A phenylalanine near the start of the target chain marks one side of the site studied here, a stretch of β-strands where oily side chains lie among charged ones. The target is a lipid/polyisoprenoid-binding YceI-like domain-containing protein from a Flavobacteriaceae bacterium, and the binder is a nanobody. Every structure and binding effect described here is computed, not measured.

Target sequence: MKKTLLFTLLISVNLCSQEFWEIDSNSSFIKYSGNHFLHNWDAQNDEISGLLNIENGTIDNVGVIAKVKDFNSGNSSLDSNAMRVVEALQYPNVIFRSSLIEQNDDRVYLEGVLEFHGIKQNLKVEGKIESLEDQIKINMDFIIKLSDFEIKRPSLLFRKVEDEILVEINLNFDPA

Starting nanobody: EVQLVESGGGLVQAGGSLRLSCVASGITSPGPFLAWYRQPPGNERDWVATIFYKSASYADSVKGRFTVSRDNAKNTLYLQMNSLEPEDTATYYCWDLFRDIWGQGTLVTVSS

In silico complex, binder last:
Amino acid sequence: MKKTLLFTLLISVNLCSQEFWEIDSNSSFIKYSGNHFLHNWDAQNDEISGLLNIENGTIDNVGVIAKVKDFNSGNSSLDSNAMRVVEALQYPNVIFRSSLIEQNDDRVYLEGVLEFHGIKQNLKVEGKIESLEDQIKINMDFIIKLSDFEIKRPSLLFRKVEDEILVEINLNFDPA
Amino acid sequence: EVQLVESGGGLVQAGGSLRLSCVASGITSPGPFLAWYRQPPGNERDWVATIFYKSASYADSVKGRFTVSRDNAKNTLYLQMNSLEPEDTATYYCWDLFRDIWGQGTLVTVSS
């Protein structure tokens, strides 16, 4: 009697998965708030473009771009002045590219580079993330300083606009 | 290694057209977030156009004259430039946003 040794070869297939998720501009926005002694204002941009890259089930990086001209305060004179102050004809985009993303439950931490007014600055921010089957939502608040981007702060009645700008981010991503 | 290589630059008369190519190599798929920038002689790089997955966006100075497109089967990004003007003279670069890598550039000279 010959015993046939059946050798079952287990083939381990390592699948590297990569997914891209795109910002839904209809449900996403960036808002900034500025302050002056006599006047506070905000402006909102609803024309946000961006992508999440998910590798092997984890968010690997994110890129976001917005045009300066698409920020709307509801006041056309203020919007024209803001565009002049940040030299939007020469530097039309605000761009963020992540270098580190960490997620713990419903919280997300981002490090990356923010380019604004032709100046690159490191940005470290924390926010909330909600992952649904067909949607990823990211919400963040943070402060930037106009001086860090070499922006000359305008004056009204001998007082400059405050240096700190509050930024609110609400991004919804759909599978690409 | 991952590389971007631009081509298609050259000398062209004002009013003419050129198509630039940016070929990605060393990767299995092109980045979905690609851009064209240009650097006029003696100046900083200026944004020209961005293409991301489903949509494209253009600088006001080129809108209506330039069209960005991609061919995923060839890992290639294109920039179709029509109605060229002398101020379009620059070295044109492609950029992969997620990888933060640039091509070497291709020179476009538009003569009047």

Numbering runs sequentially along each chain, not by an antibody scheme. Mutations are always in the binder, and each round is compared with the template, the best design so far.

In the starting design, binder Phe33 rests on target Leu51 and Ile65, Tyr58 makes a backbone hydrogen bond to target Lys67, and Leu97 lies against target Arg97. Which way does predicted affinity move with Phe33→Tyr + Tyr58→Phe + Leu97→Ile? Sharply downward. No reliable binding arrangement emerges, so the contacts cannot say which of these mild-looking mutations is responsible.

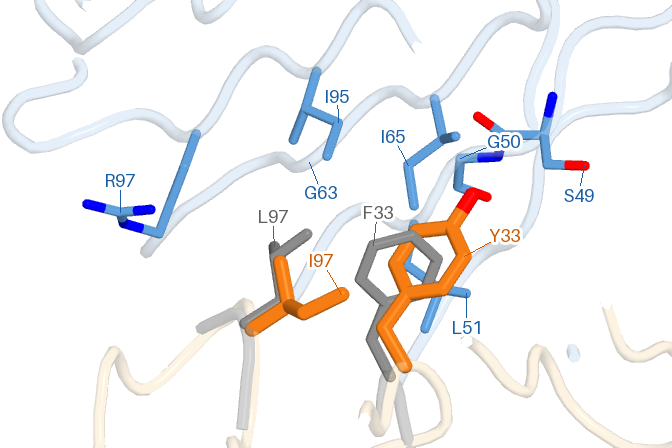
Phe33→Tyr and Leu97→Ile near target Leu51, Ile65 and Arg97, with old side chains gray, new ones orange and target residues blue. In every panel, a dashed line is a polar contact in that particular model; the text follows the consensus of the predictions, so the two can differ.

Binder Phe98, in CDR3, spreads over target Phe20, Leu51, Asn53, Asn61 and Val62, while Leu97 and Asp100 touch target Arg97, the latter through a salt bridge. Is Leu97→Ile + Phe98→Leu + Asp100→Asn likely to make the binder stickier? No, likely far less sticky. Its placement becomes uncertain, perhaps because a broad ring and a negative charge disappear together.

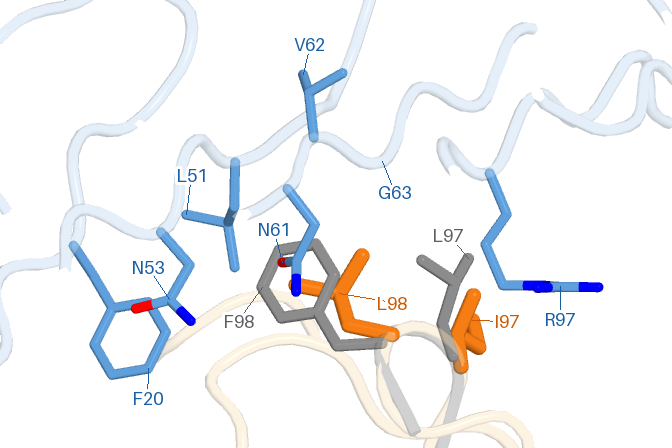
Phe98→Leu and Leu97→Ile, laid onto the template's pose, near target Phe20, Leu51 and Arg97.

In CDR2, Tyr53 touches target Ala176, Lys54 touches target Glu22, and Tyr58 has its backbone bond to target Lys67. Does Tyr53→Ala + Lys54→Arg + Tyr58→Glu make the binder less effective in the prediction? No, more effective, and this becomes the template. Binder Ala53, Arg54 and Ser55 all hydrogen-bond to target Glu22, the first two through backbone bonds. Arg54 also forms a salt bridge with target Asp174 and bonds to the backbone of target Pro175, while Glu58 only grazes target Lys67. The new polar network probably explains the gain, though no single mutation can claim it.

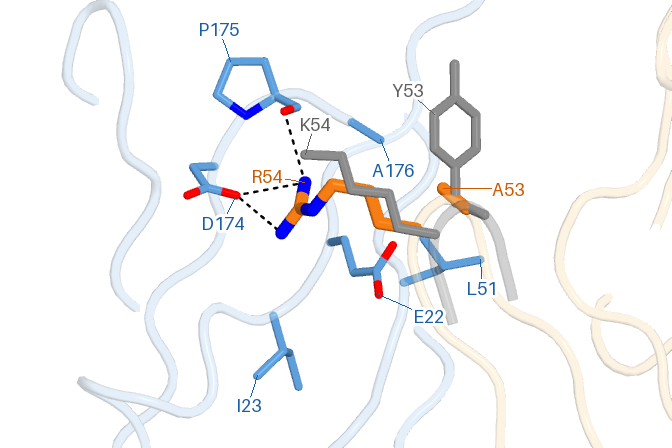
Lys54→Arg and Tyr53→Ala near target Glu22, Asp174, Pro175 and Ala176.

Binder Phe52 covers target Ser49 and Ile65. Is it correct to say that Phe52→Ser is predicted to outperform the template? No, it underperforms badly. Ser52 bonds to target Glu22, but binder Phe33 leaves target Gly63 and binder Trp47 leaves target Lys67. Serine seems too small to fill this space, and its bond does not make up the loss.

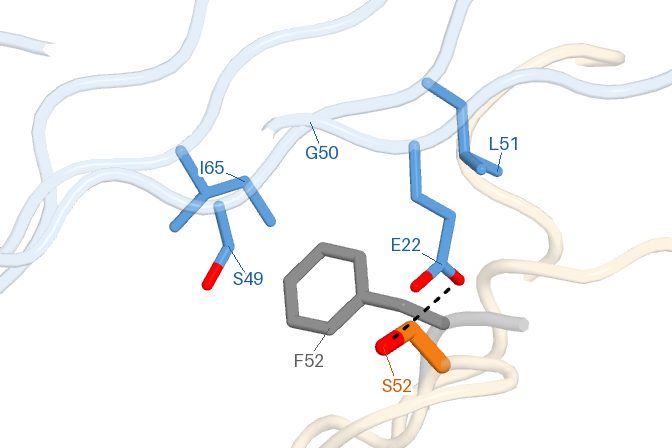
Phe52→Ser near target Glu22, Ser49 and Ile65.

Binder Ala53 has a backbone hydrogen bond to target Glu22. If Ala53→His is the only difference from the template, does predicted binding stay the same? No, it decreases. His53 merely brushes target Leu51 and Ala176, and both it and binder Arg54 lose their backbone bonds to target Glu22. The flat, polar ring probably fits poorly here and unsettles the loop.

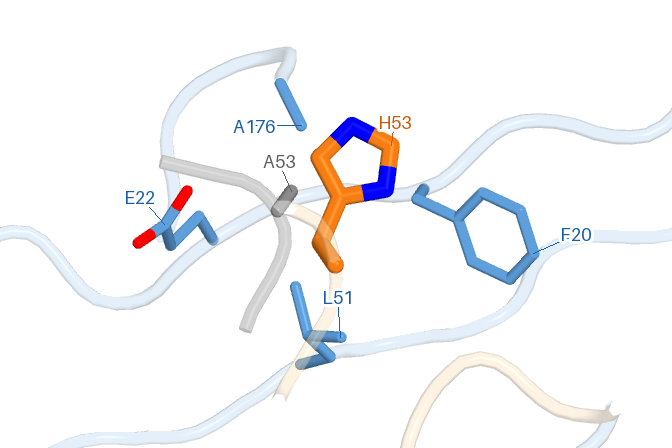
Ala53→His near target Glu22, Leu51 and Ala176.

Pro32, in CDR1, sits on target Phe20 and Leu51, and binder Leu97 and Asp100 meet target Arg97. With Pro32→Ala + Leu97→Lys + Asp100→Glu, is the binder expected to hold on more firmly? No, much less firmly. The model finds no convincing complex. Placing lysine beside an arginine may cause repulsion, but the other mutations could contribute.

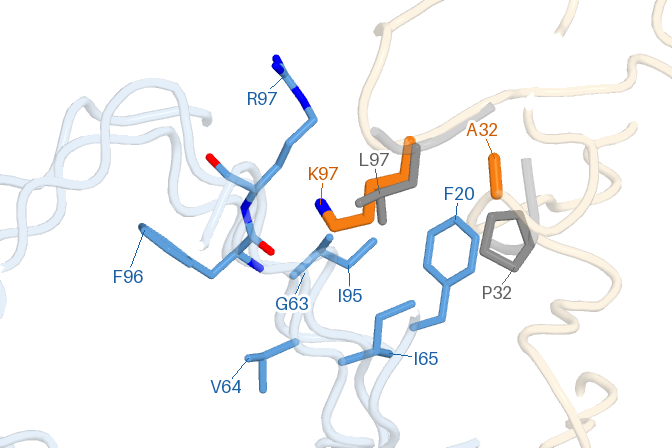
Leu97→Lys and Pro32→Ala, laid onto the template's pose, near target Phe20, Ile65 and Arg97.

Binder Phe33 lies across target Gly50, Leu51, Gly63 and Ile65, Thr50 just reaches target Ile65, and Phe52 covers target Ser49 and Ile65. Where does computed affinity go with Phe33→Trp + Thr50→Leu + Phe52→His? Far down. No trustworthy pose remains to inspect, but two enlarged side chains converging on the same strands may crowd them.

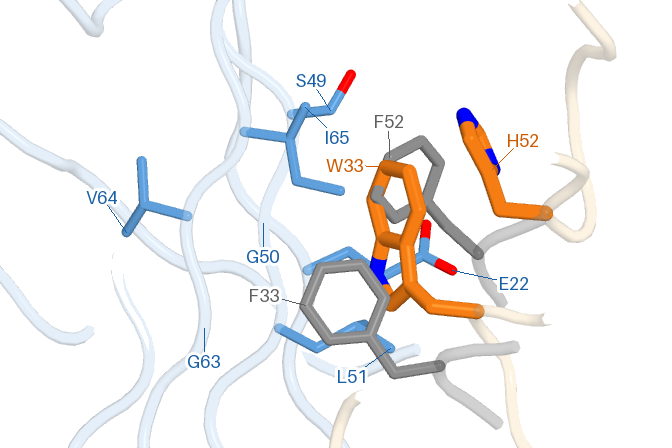
Phe33→Trp and Phe52→His near target Ser49, Gly50, Leu51 and Ile65.

Binder Ser29 skims target Gln18, Phe98 fills the patch around target Phe20 and Leu51, and Asp100 pairs with target Arg97. Should Ser29→Asn + Phe98→Arg + Asp100→Leu give a stickier binder? No, the prediction is a much less sticky one, with no settled position. Plausibly, arginine brings charge into a partly oily patch while leucine gives up the salt bridge.

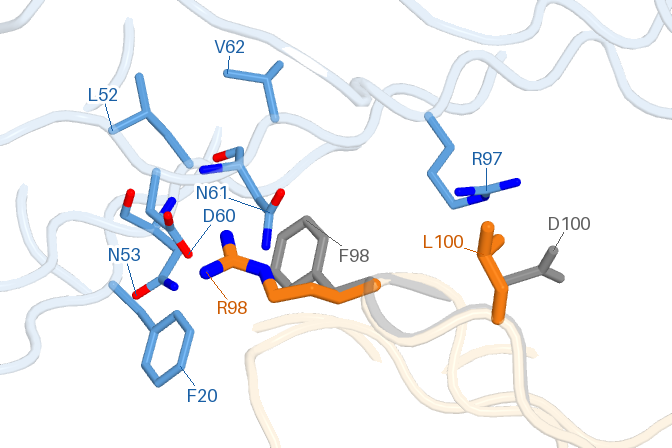
Phe98→Arg and Asp100→Leu, laid onto the template's pose, near target Phe20, Val62 and Arg97.

Binder Pro32 touches target Phe20 and Leu51. Does Pro32→Tyr render the modelled binder less effective? No, more effective, and the mutation joins the template. Tyr32 meets the same residues, so new partners do not explain the gain. An aromatic ring may cover target Phe20 better than proline does, or the loop may benefit from losing proline's constraint.

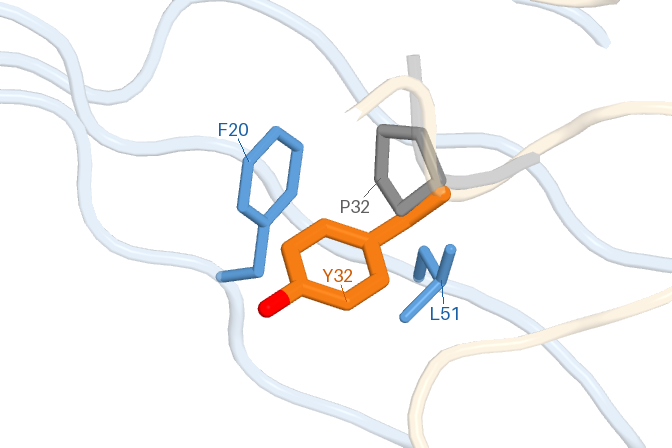
Pro32→Tyr beside target Phe20 and Leu51.

Binder Phe52 rests on target Ser49, Gly50 and Ile65, Ala53 has its backbone bond to target Glu22, and Ser57 hydrogen-bonds to target Lys67. Does Phe52→Asn + Ala53→Ile + Ser57→Asp outperform the template in predicted binding? It does, and all three are carried forward. Asn52 touches target Glu22 and bonds to target Ser49 and the backbone of target Gly50. Ile53 keeps the backbone bond while adding packing against target Phe20, Leu51 and Ala176, and Asp57 forms a salt bridge with target Lys67. Each seems matched to its surroundings, though their shares cannot be separated. Unlike the earlier serine, asparagine may be long enough to trade packing for well-placed bonds.

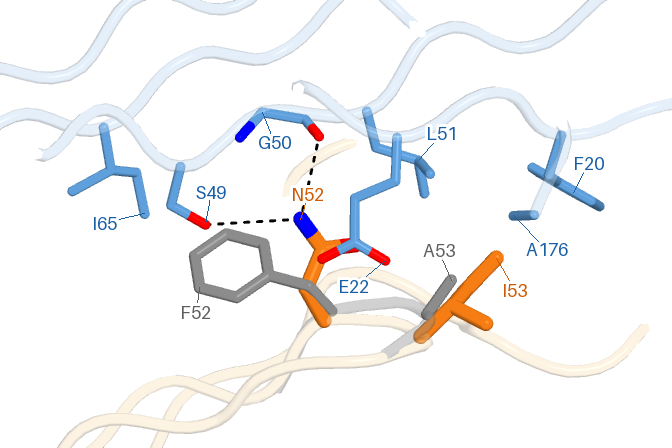
Phe52→Asn and Ala53→Ile near target Phe20, Glu22, Ser49, Gly50 and Leu51.

Binder Tyr32 leans on target Phe20, Phe33 spans target Ser49, Gly50, Leu51, Gly63 and Ile65, and Asp100 pairs with target Arg97. Does Tyr32→Phe + Phe33→Met + Asp100→Leu leave computed binding unchanged? No, it falls steeply. The complex cannot be modelled with confidence; losing the flat ring at 33 and the charge at 100 are both plausible causes.

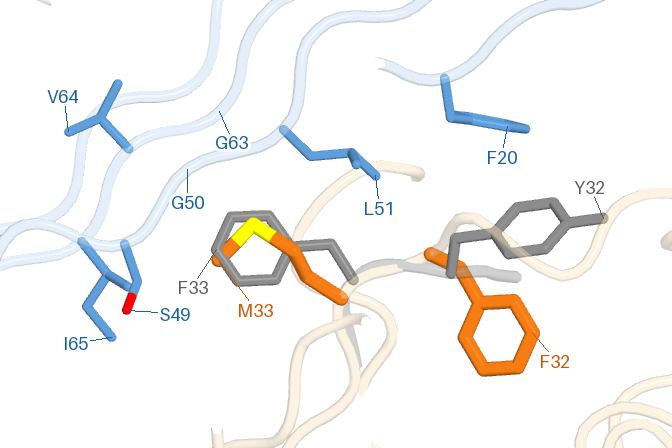
Phe33→Met and Tyr32→Phe near target Phe20, Gly50, Leu51 and Ile65.

Binder Arg54 bonds to target Glu22 and Pro175, Phe98 occupies the patch around target Leu51 and Val62, and Asp100 bridges to target Arg97. Would Arg54→Ser + Phe98→Gly + Asp100→Tyr give a firmer predicted hold? No, a far weaker one. No dependable pose appears, presumably because several anchors are stripped at once.

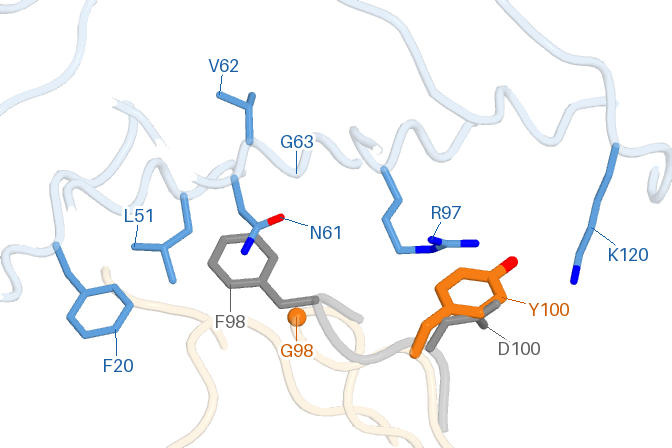
Phe98→Gly and Asp100→Tyr, laid onto the template's pose, near target Phe20, Leu51 and Arg97.

Binder Ile53 contacts target Phe20, Glu22, Leu51 and Ala176, Trp95 rests on target Ile95, and Phe98 lies nearby on target Phe20 through Val62's patch. In which direction does Ile53→Met + Trp95→Phe + Phe98→Thr push predicted affinity? Strongly downward. The binder's position is left in doubt, and shrinking two CDR3 aromatics may remove too much packing surface.

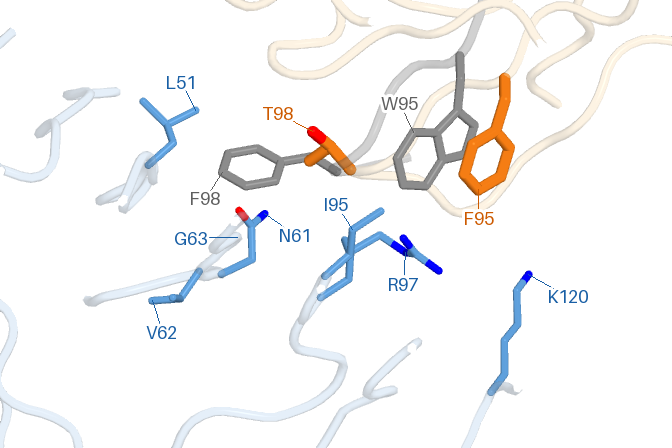
Phe98→Thr and Trp95→Phe near target Leu51, Val62 and Ile95.

Binder Phe33 covers the strands around target Gly50 and Gly63, Ser55 bonds to target Glu22, and Asp100 pairs with target Arg97. Is Phe33→Met + Ser55→Lys + Asp100→Glu likely to be stickier? No, likely much less sticky. Glu100 keeps the salt bridge and Lys55 makes a backbone bond to target Glu22, but Met33 misses target Ser49 and Gly63. Binder Asn52 and Ile53 also lose their backbone bonds to target Gly50 and Glu22, suggesting that both CDR1 and CDR2 sit less snugly.

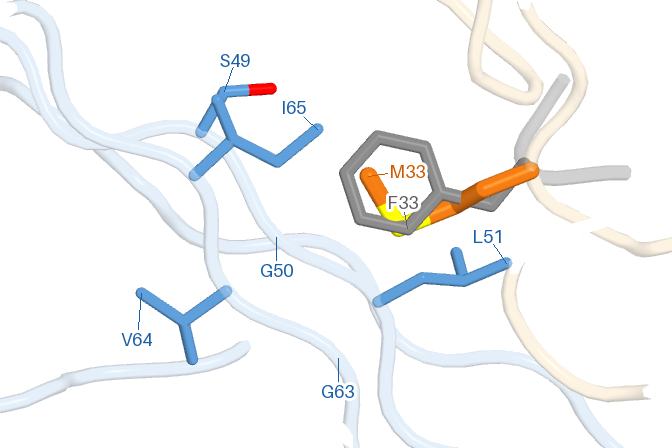
Phe33→Met over target Ser49, Gly50, Leu51, Gly63 and Ile65.

Binder Tyr32 and Phe98 both touch target Phe20, and Phe33 lies across target Leu51 and its neighbours. Is the binder predicted to be less effective with Tyr32→Gly + Phe33→Asp + Phe98→Leu? Yes, far less effective. The pose shifts: Gly32 hardly reaches target Leu51, Asp33 swaps broad packing for a bond to target Ser49, and Leu98 keeps most of the old contacts but not target Asn53. Removing three rings probably leaves the oily surface poorly covered.

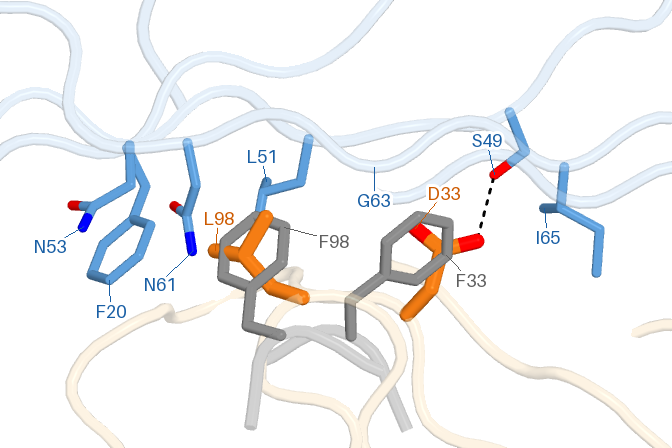
Phe98→Leu and Phe33→Asp near target Phe20, Ser49, Leu51 and Ile65.

Binder Tyr32 and Ile53 share target Phe20, Ile53 also reaches target Leu51 and Ala176, and Ser55 bonds to target Glu22. Is it fair to say that Tyr32→Glu + Ile53→Arg + Ser55→Val beats the template in the model? No, it trails by a wide margin. Glu32 and Arg53 still touch target Phe20, but Val55 loses the bond to target Glu22, and binder Asn52 loses its bond to target Gly50. Binder Arg54 regains a salt bridge with target Asp174, apparently too little to offset charges on an oily surface and a frayed network.

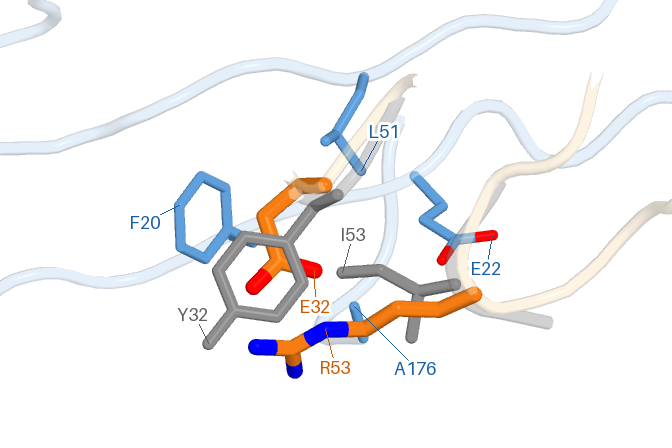
Ile53→Arg and Tyr32→Glu near target Phe20, Glu22 and Leu51.

Binder Ser55 hydrogen-bonds to target Glu22. If Ser55→Thr is the only difference, does predicted binding remain the same? Yes, about the same, so the template keeps serine. Thr55 preserves the bond, presumably through its own hydroxyl, and binder Phe98 loses contact with target Asn53 at no evident cost.

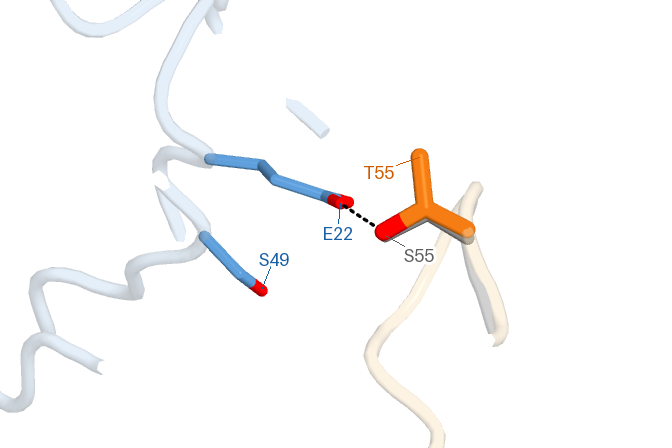
Ser55→Thr beside target Glu22 and Ser49.

Binder Phe33 spans the strands from target Ser49 across to Ile65, Arg54 bonds to target Glu22 and Pro175, and Asp100 pairs with target Arg97. With Phe33→Leu + Arg54→Lys + Asp100→Glu, is a firmer hold expected? No, a much looser one. Lys54 keeps both backbone bonds, and Glu100 bridges to target Arg97 and Lys120, though it also nears the like charge of target Glu115. Leu33 only skims target Gly50 and Ile65, and framework contacts with target Gln90, Tyr91 and Pro92 vanish. Lost packing at 33 is a plausible cause, but is not isolated.

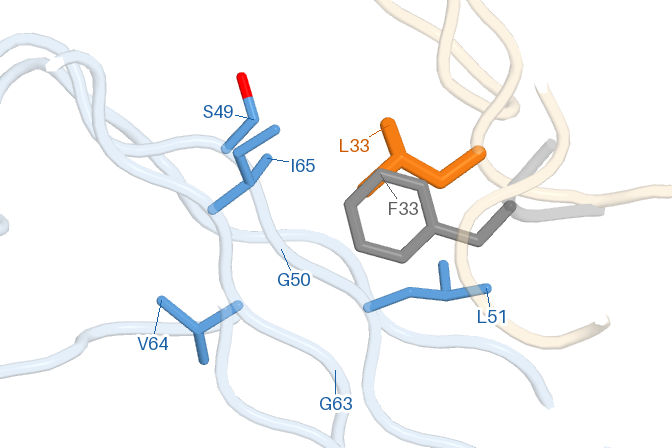
Phe33→Leu over target Gly50, Leu51, Gly63 and Ile65.

The best design overall carries Pro32→Tyr + Phe52→Asn + Tyr53→Ile + Lys54→Arg + Ser57→Asp + Tyr58→Glu. It has a confidently modelled interface and is predicted to bind far better than the start.

Final nanobody: EVQLVESGGGLVQAGGSLRLSCVASGITSPGYFLAWYRQPPGNERDWVATINIRSADEADSVKGRFTVSRDNAKNTLYLQMNSLEPEDTATYYCWDLFRDIWGQGTLVTVSS

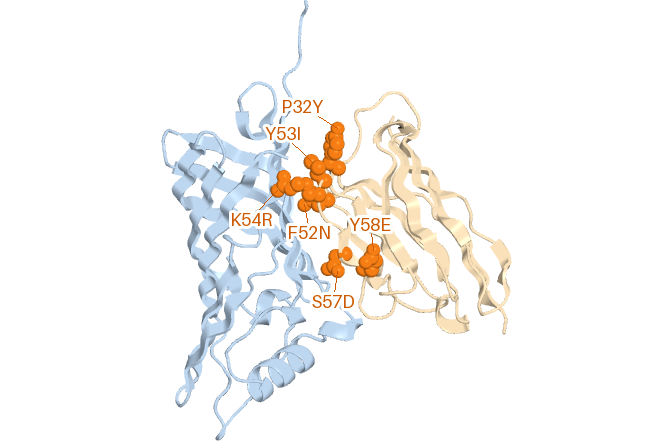
The whole final complex, with the target pale blue, the binder pale orange and side chains that differ from the start as orange spheres.

What does this target want from a binder? The predictions favor nonpolar cover for target Phe20, Leu51 and Ile65, supplied by binder Tyr32, Phe33, Ile53 and Phe98. Phe33 lies where target glycines leave room for a flat ring. Every variant replacing it or Phe98 is predicted to fare far worse, although always alongside other mutations.

Around this core, the predictions favor polar partners: binder Asn52 for target Ser49 and Gly50, Arg54 for target Glu22 and Pro175, and serine or threonine at 55 for target Glu22. Binder Asp57, Asp60 and Asp100 answer target Lys67, Lys69 and Arg97, while Trp47, Trp95 and Leu97 extend the packing. They argue against serine at 52, histidine at 53, and combinations that shrink the core rings, put charges on the oily patch or strip the acid from position 100.